Q: The target is the PapB/FocB family fimbrial expression transcriptional regulator from Escherichia coli.

Target sequence: MLLRNGMGLLSKDRYTSPGSMSIEHFRCLVEISSINSQKTIMAMEDYFVHGKTRKEACERNNVAQSYFSISVKSLLR

Starting antibody Fv: VH: EVKLEESGGGLVQPGGSMKLSCAASGFTFSLLYMDWVRQSPEKGLEWVAEIAPKIYNYAIHYAESVKGRFTVSRDDSKSSVYLQMNSLRAEDTGIYYCSGIAMKYWGQGTLVTVSA VL: QVVLTQSPGIMSASPGEKVTITCSASSSVDDLYWFQQKPGTSPKLWIYSTDDLASGVPARFRGSGSGTSYSLTISRMEAEDAATYYCQQSSISSTTFGGGTKLEIK

A model of the two together, with the target as the first chain:
Amino acid sequence: MLLRNGMGLLSKDRYTSPGSMSIEHFRCLVEISSINSQKTIMAMEDYFVHGKTRKEACERNNVAQSYFSISVKSLLR
Amino acid sequence: EVKLEESGGGLVQPGGSMKLSCAASGFTFSLLYMDWVRQSPEKGLEWVAEIAPKIYNYAIHYAESVKGRFTVSRDDSKSSVYLQMNSLRAEDTGIYYCSGIAMKYWGQGTLVTVSA
Amino acid sequence: QVVLTQSPGIMSASPGEKVTITCSASSSVDDLYWFQQKPGTSPKLWIYSTDDLASGVPARFRGSGSGTSYSLTISRMEAEDAATYYCQQSSISSTTFGGGTKLEIK
């Protein structure tokens, strides 16, 4: 939520595309989220920090793409 | 600003060798997957290789067409990725790009011509 | 290996015309990327994750699809939209591109 306050003036693409976050920002968002699944967190890190596509990140971590999308919305809310 | 710049292309005979370099700036290179992609009129865009960041032990994947002939490597201290190409064939001719962040960023490309 | 087949290979459109380019996959992908390339330049990420526009892409562009059937739509063709468009999918085993669609302005 702290990043959402700072992001309120920024485009959606800046914070929703692959590789769009620093690792520090990602870790902060995870810390204040309700997301507890380690494999989902690892998939989101692969996507947001390391710059993999959603499909690749999900395949690598055994996460359904639909669940990943829901989790991303929760992370960025 | 993110920049990727390839170099090392040129003319080479079949069976020859060539090493390409890609210098990156403007992002935390050591955290990113990096890719090589090539383009030719005959085959269009063709993915060549990927190298993972250090946290995944620099894991590497190659396209089947180049496996055993090409070697990708990276040097995080120089923010650079490399492609060593051996046993080159005419079908390896093309523009070689380095790319990062799910191919959001591309360099300008370097031309490799394999011709007798 | 997932094969991406784009259609048409070449097309022309007048300014203001709606344009639809298709990409058919040999198996389900559910995460399709589109790239725009103009002559003498490298490809540019245009649409990511099937339907999300990359930064700076005009709102007249739309991506859609699921499973094996995907499209890129331009609601009103502009002269600057003339380019070659490529679809792309990635898996941990391989990345593949479509053959491209060359879009020309009439």

A: All structures and binding changes here are a model's predictions, not experimental observations.

Q: With each chain numbered sequentially and target residues unprefixed, the first mutant changes H:Ala102 to Ser and L:Asp30 to Gly. The alanine touches Pro18 and bonds backbone to backbone with Gly51; the aspartate's backbone bonds to Arg54. What happens?

A: It is predicted to bind more weakly, so the starting design stays. The serine bonds to the Gly51 and Thr53 backbones, but the glycine only grazes Arg54, and H:Lys104 loses its bond to Ser17. The losses may outweigh the gains.

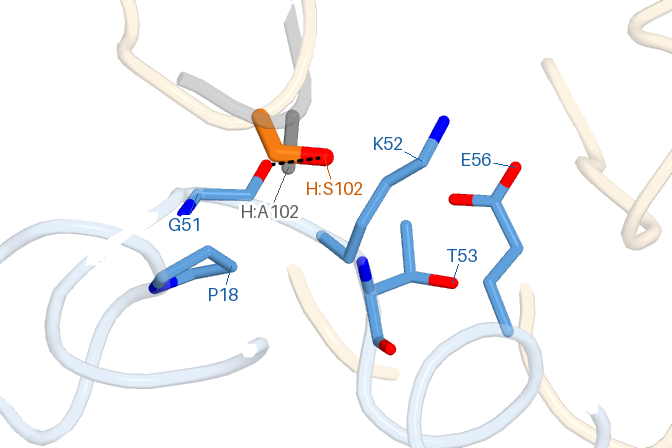
H:Ala102 to Ser near Pro18, Gly51 and Thr53, with the old side chain gray, the new orange and the target blue. Dashes in these pictures mark polar contacts in a single prediction; the text follows the consensus of the predictions, so the two can differ.

Q: What about H:Tyr33 to Phe with L:Ile92 to Val? The tyrosine hydrogen-bonds to Asp46 and lies against His50 and Lys52; the isoleucine meets Glu59 and Arg60.

A: This mutant is predicted to bind more tightly and becomes the best design so far. The phenylalanine gives up Asp46 but rests against His50, Lys52 and Arg60, while the valine keeps the isoleucine's contacts. The ring seems to matter more than its hydroxyl, though either replacement could supply the gain.

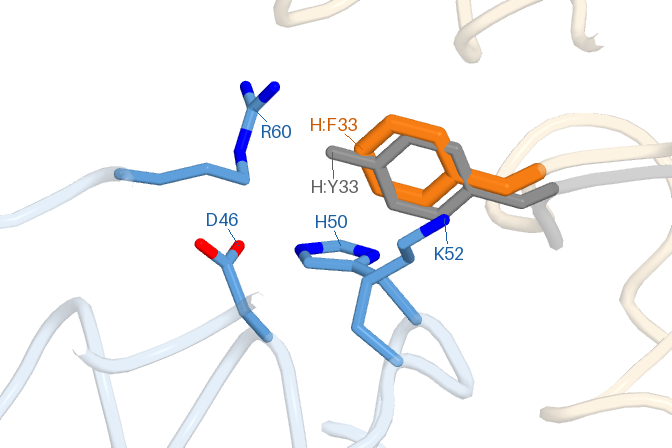
H:Tyr33 to Phe beside Asp46, His50, Lys52 and Arg60.

Q: Next come H:Phe33 to Lys, removing that ring, and L:Ser90 to Tyr, where the serine touches Thr53 and its backbone bonds to Lys55.

A: The pair is predicted to bind far more weakly and is dropped. No reliable pose emerges, so any reason is inference: lysine may be repelled by Lys52 and Arg60, and tyrosine may not fit.

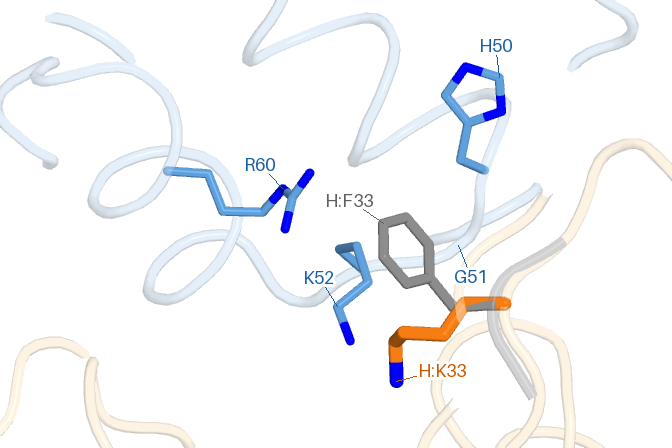
H:Phe33 to Lys, overlaid on the earlier pose near His50, Lys52 and Arg60.

Q: And L:Gln89 to Ala with L:Ser90 to Asn? Both original residues hydrogen-bond to Lys55.

A: The model has it binding much more weakly, with no dependable placement, and neither is kept. Alanine cannot make glutamine's side-chain bond, and asparagine may crowd the loop.

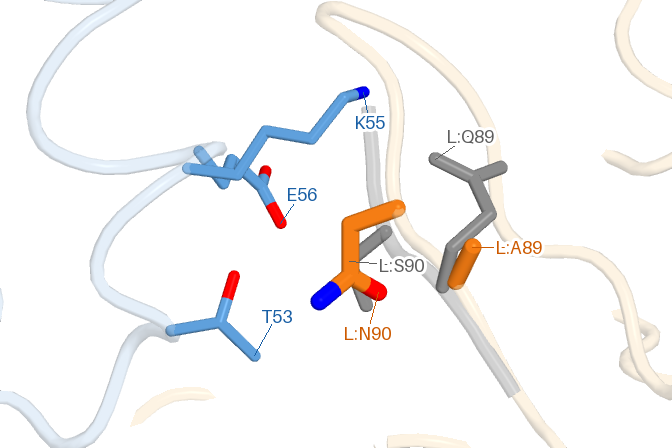
L:Gln89 to Ala and L:Ser90 to Asn, overlaid on the earlier pose near Thr53, Lys55 and Glu56.

Q: Take H:Leu32 to Arg, H:Tyr56 to His and L:Thr50 to Val. The leucine touches His50, the tyrosine bonds to Asp46, and the threonine brushes Arg54.

A: It is predicted to bind more tightly, and all three carry forward. The arginine keeps His50 and bonds to the Val49 backbone; the histidine keeps the Asp46 bond and adds Met42; the valine makes no lasting contact. H:Glu50 also gains a salt bridge to Arg60, and H:Lys104 bonds to Ser17. These polar links plausibly help, but no single replacement can be credited.

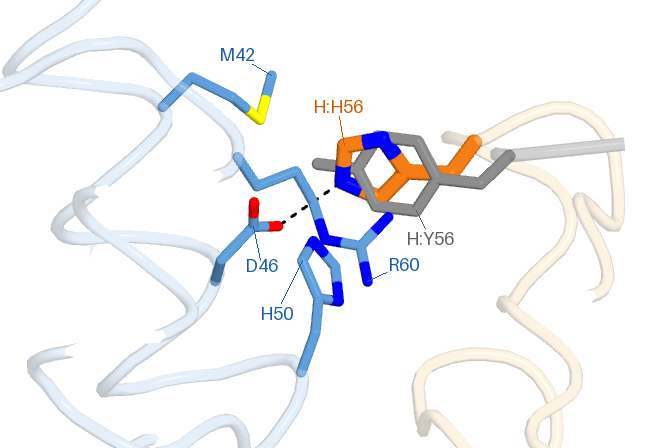
H:Tyr56 to His beside Met42, Asp46, His50 and Arg60.

Q: Now H:Ile101 to His, L:Tyr48 to Leu and L:Ser91 to Lys. The isoleucine touches Gly19, the tyrosine bonds to Thr16 and covers Ser17 and Pro18, and the serine skims Lys55, Glu56 and Glu59.

A: This one is expected to bind far more weakly, with its pose uncertain, and is set aside. Leucine lacks both the hydroxyl for Thr16 and the flat ring for Pro18, which may contribute.

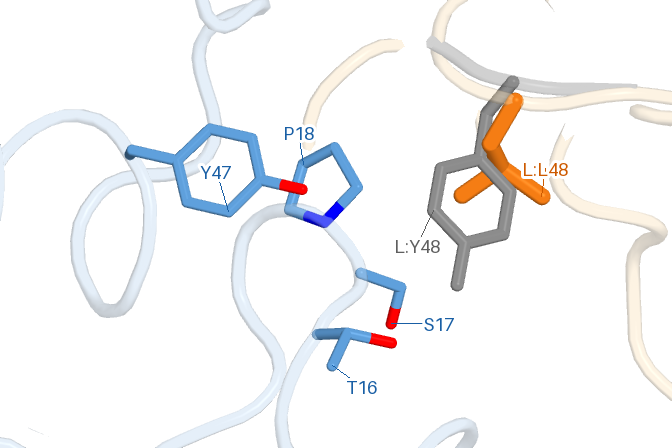
L:Tyr48 to Leu, overlaid on the earlier pose near Thr16, Ser17 and Pro18.

Q: How about H:Phe33 to Gln with L:Ser90 to Gln? The ring meets His50, Lys52 and Arg60; the serine's backbone holds Lys55.

A: The prediction is that it binds much more weakly, so both are discarded. No convincing complex forms. Glutamine adds no charge, so lost ring contact or extra bulk at L:90 could be enough.

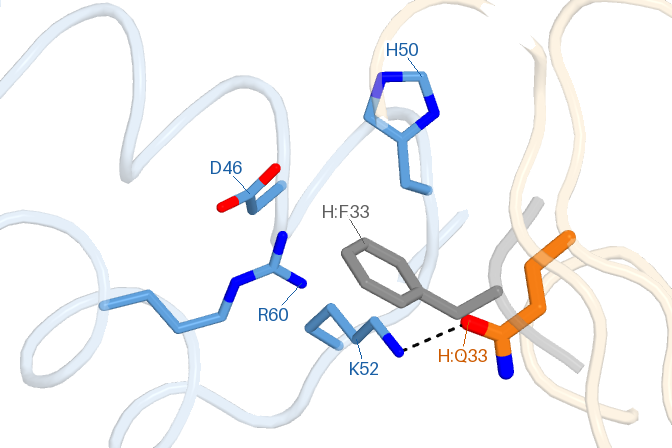
H:Phe33 to Gln beside Asp46, His50, Lys52 and Arg60.

Q: Consider H:Ala102 to Asn, L:Tyr48 to Asn and L:Val92 to His. The alanine sits against Pro18 and Lys52, the tyrosine along Thr16 to Pro18, and the valine against Glu59 and Arg60.

A: It is predicted to bind far more weakly and goes no further. The pose is unresolved, but swapping three largely nonpolar surfaces for polar groups probably spoils the fit.

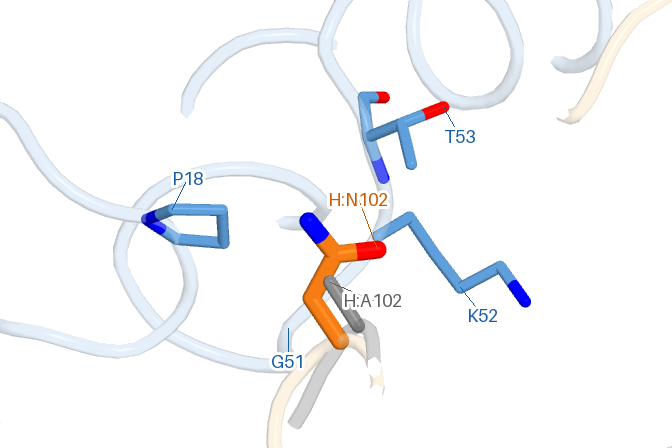
H:Ala102 to Asn, overlaid on the earlier pose near Pro18, Gly51, Lys52 and Thr53.

Q: What of L:Ser90 to Trp and L:Val92 to Asn, whose present backbones bond to Lys55 and Glu59 respectively?

A: Again the mutant is modelled to bind much more weakly, without a trustworthy pose, and is dropped. Tryptophan may be too large, and asparagine may suit valine's nonpolar contacts poorly.

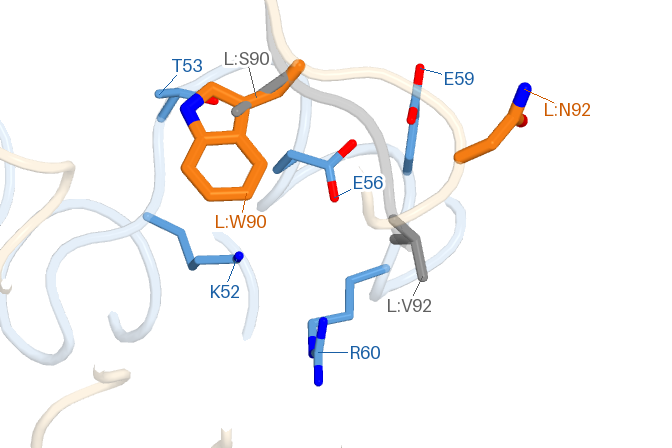
L:Ser90 to Trp and L:Val92 to Asn near Thr53, Glu56, Glu59 and Arg60.

Q: Next are H:Ile55 to Glu, H:Ile101 to Tyr and L:Ser49 to Phe. The isoleucines touch His50 and Gly19 respectively; the serine hardly reaches Tyr47.

A: Together they are predicted to bind far more weakly, and none stays. With no firm pose, I can only suggest that the rings crowd the target or that glutamate is costly to bury beside His50.

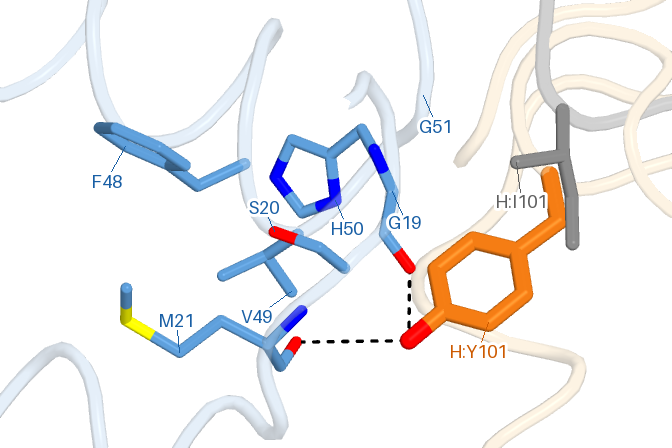
H:Ile101 to Tyr near Gly19, Ser20, Val49 and His50.

Q: And H:Glu50 to Arg with H:Pro53 to Leu? The glutamate pairs with Lys52 and Arg60, though close to Glu56; the proline touches His50.

A: This mutant is computed to bind much more weakly and is left behind. Its placement is unclear, but reversing the charge would turn two attractions into repulsions, and losing proline may reshape the loop.

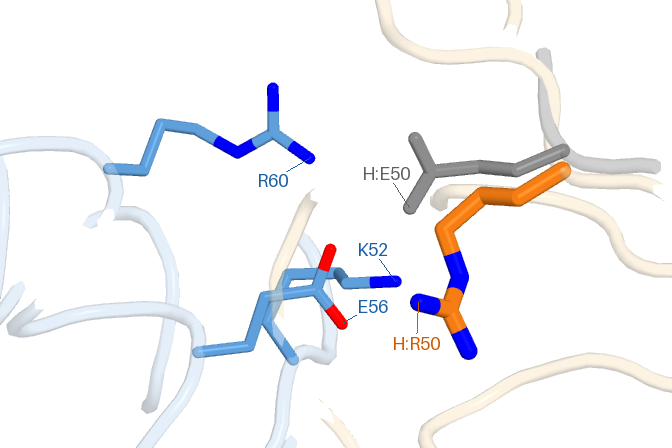
H:Glu50 to Arg, overlaid on the earlier pose near Lys52, Glu56 and Arg60.

Q: Take H:Phe33 to Glu, H:Glu50 to Ile and H:Lys104 to Val. The first two share Lys52 and Arg60; the lysine bonds to Ser17 and the Pro18 backbone.

A: It is predicted to bind far more weakly, with no settled pose, and is discarded. An acid at H:33 apparently cannot make up for losing the ring, the original salt bridges and the lysine's bonds.

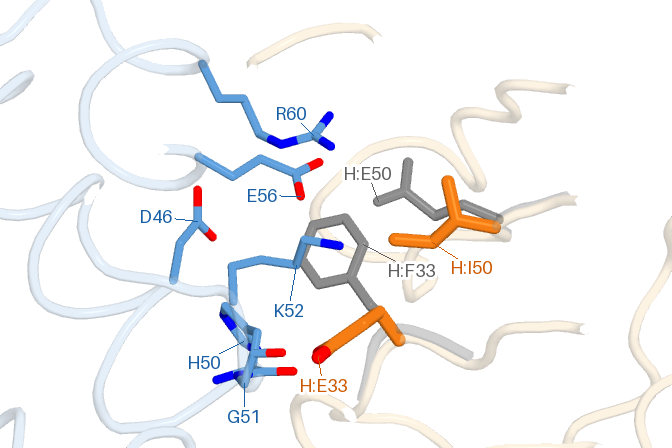
H:Phe33 to Glu and H:Glu50 to Ile, overlaid on the earlier pose near His50, Lys52 and Arg60.

Q: What about H:Ile55 to Val and H:Ile101 to Thr, at the contacts with His50 and Gly19 respectively?

A: The pair is predicted to bind more tightly, making this the best design so far. Both smaller residues keep their contacts, and H:Arg32 now touches Gly19 and bonds to its backbone. Trimming H:101 may make room for the arginine, though the replacements are not separated.

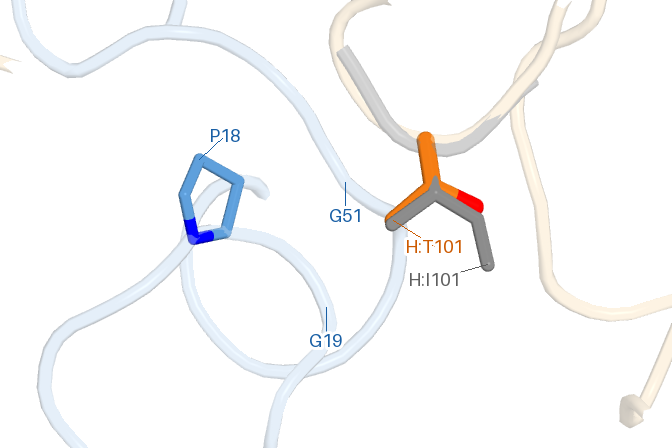
H:Ile101 to Thr beside Pro18, Gly19 and Gly51.

Q: Now H:Arg32 to Tyr and H:Pro53 to Ile. Both residues touch His50, and the arginine bonds to the Gly19 and Val49 backbones.

A: The model has it binding far more weakly, so neither is kept. Both newcomers still touch His50, but the arginine's bonds vanish, H:Leu31 loses its contacts with Ile23 and His50, and H:Phe33 loses its backbone bond to His50. The whole loop's grip seems to loosen.

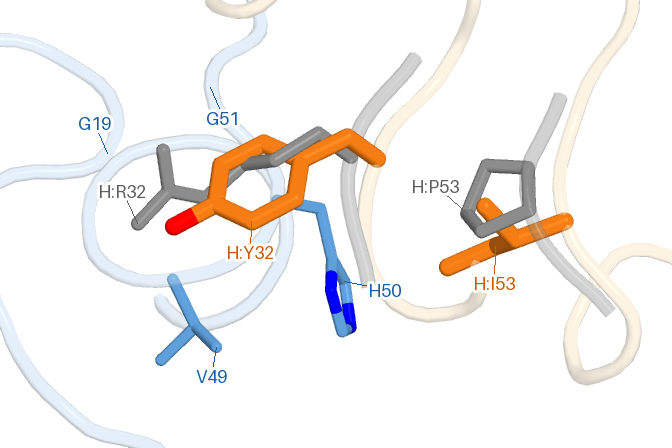
H:Arg32 to Tyr and H:Pro53 to Ile near Gly19, Val49 and His50.

Q: And L:Asp31 to Thr with L:Ser91 to Asp? The aspartate forms a salt bridge with Arg54 and bonds to the Arg54 and Lys55 backbones; the serine lightly touches Lys55, Glu56 and Glu59.

A: It is predicted to bind much more weakly and is dropped. No pose is reliable, but the likely problem is removing an acid beside Arg54 while adding one near two glutamates.

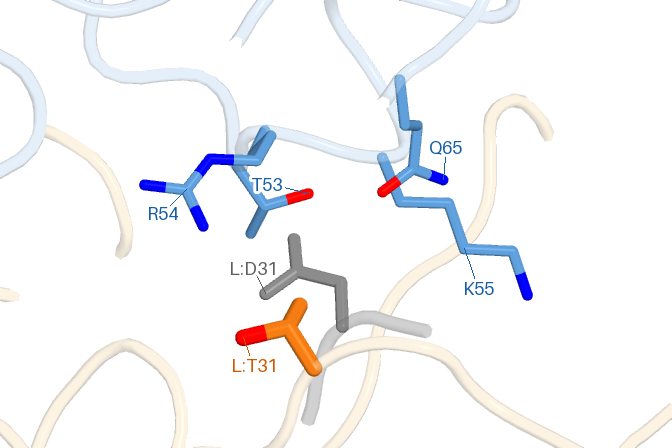
L:Asp31 to Thr beside Thr53, Arg54, Lys55 and Gln65.

Q: Which design comes out best overall?

A: The one carrying H:Arg32, H:Phe33, H:Val55, H:His56, H:Thr101, L:Val50 and L:Val92. It is predicted to bind far more tightly than the start, with a confidently modelled interface.

Final sequence: VH: EVKLEESGGGLVQPGGSMKLSCAASGFTFSLRFMDWVRQSPEKGLEWVAEIAPKVHNYAIHYAESVKGRFTVSRDDSKSSVYLQMNSLRAEDTGIYYCSGTAMKYWGQGTLVTVSA VL: QVVLTQSPGIMSASPGEKVTITCSASSSVDDLYWFQQKPGTSPKLWIYSVDDLASGVPARFRGSGSGTSYSLTISRMEAEDAATYYCQQSSVSSTTFGGGTKLEIK

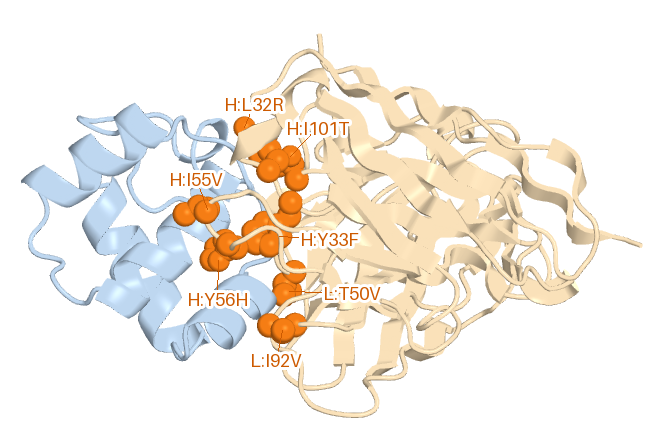
The whole final complex, with the target pale blue, the binder pale orange and changed side chains as orange spheres.

Q: What does this target want from a binder?

A: The predictions favor enclosing His50 with an aromatic ring at H:33 and nonpolar H:Leu31, H:Pro53 and H:Val55. They favor acids at H:50, facing Lys52 and Arg60, and at L:31, facing Arg54. Hydrogen bonds come from H:Arg32 to the Gly19 and Val49 backbones, H:His56 to Asp46, H:Lys104 to Ser17, L:Tyr48 to Thr16 and L:Gln89 to Lys55. Compact side chains suit H:101, H:102, L:90 and L:92.

They disfavor enlarging L:Ser90, putting rings at H:101, replacing the H:33 ring with a polar chain, and removing either acid. Since every mutant combines replacements, these preferences for individual positions remain inferences.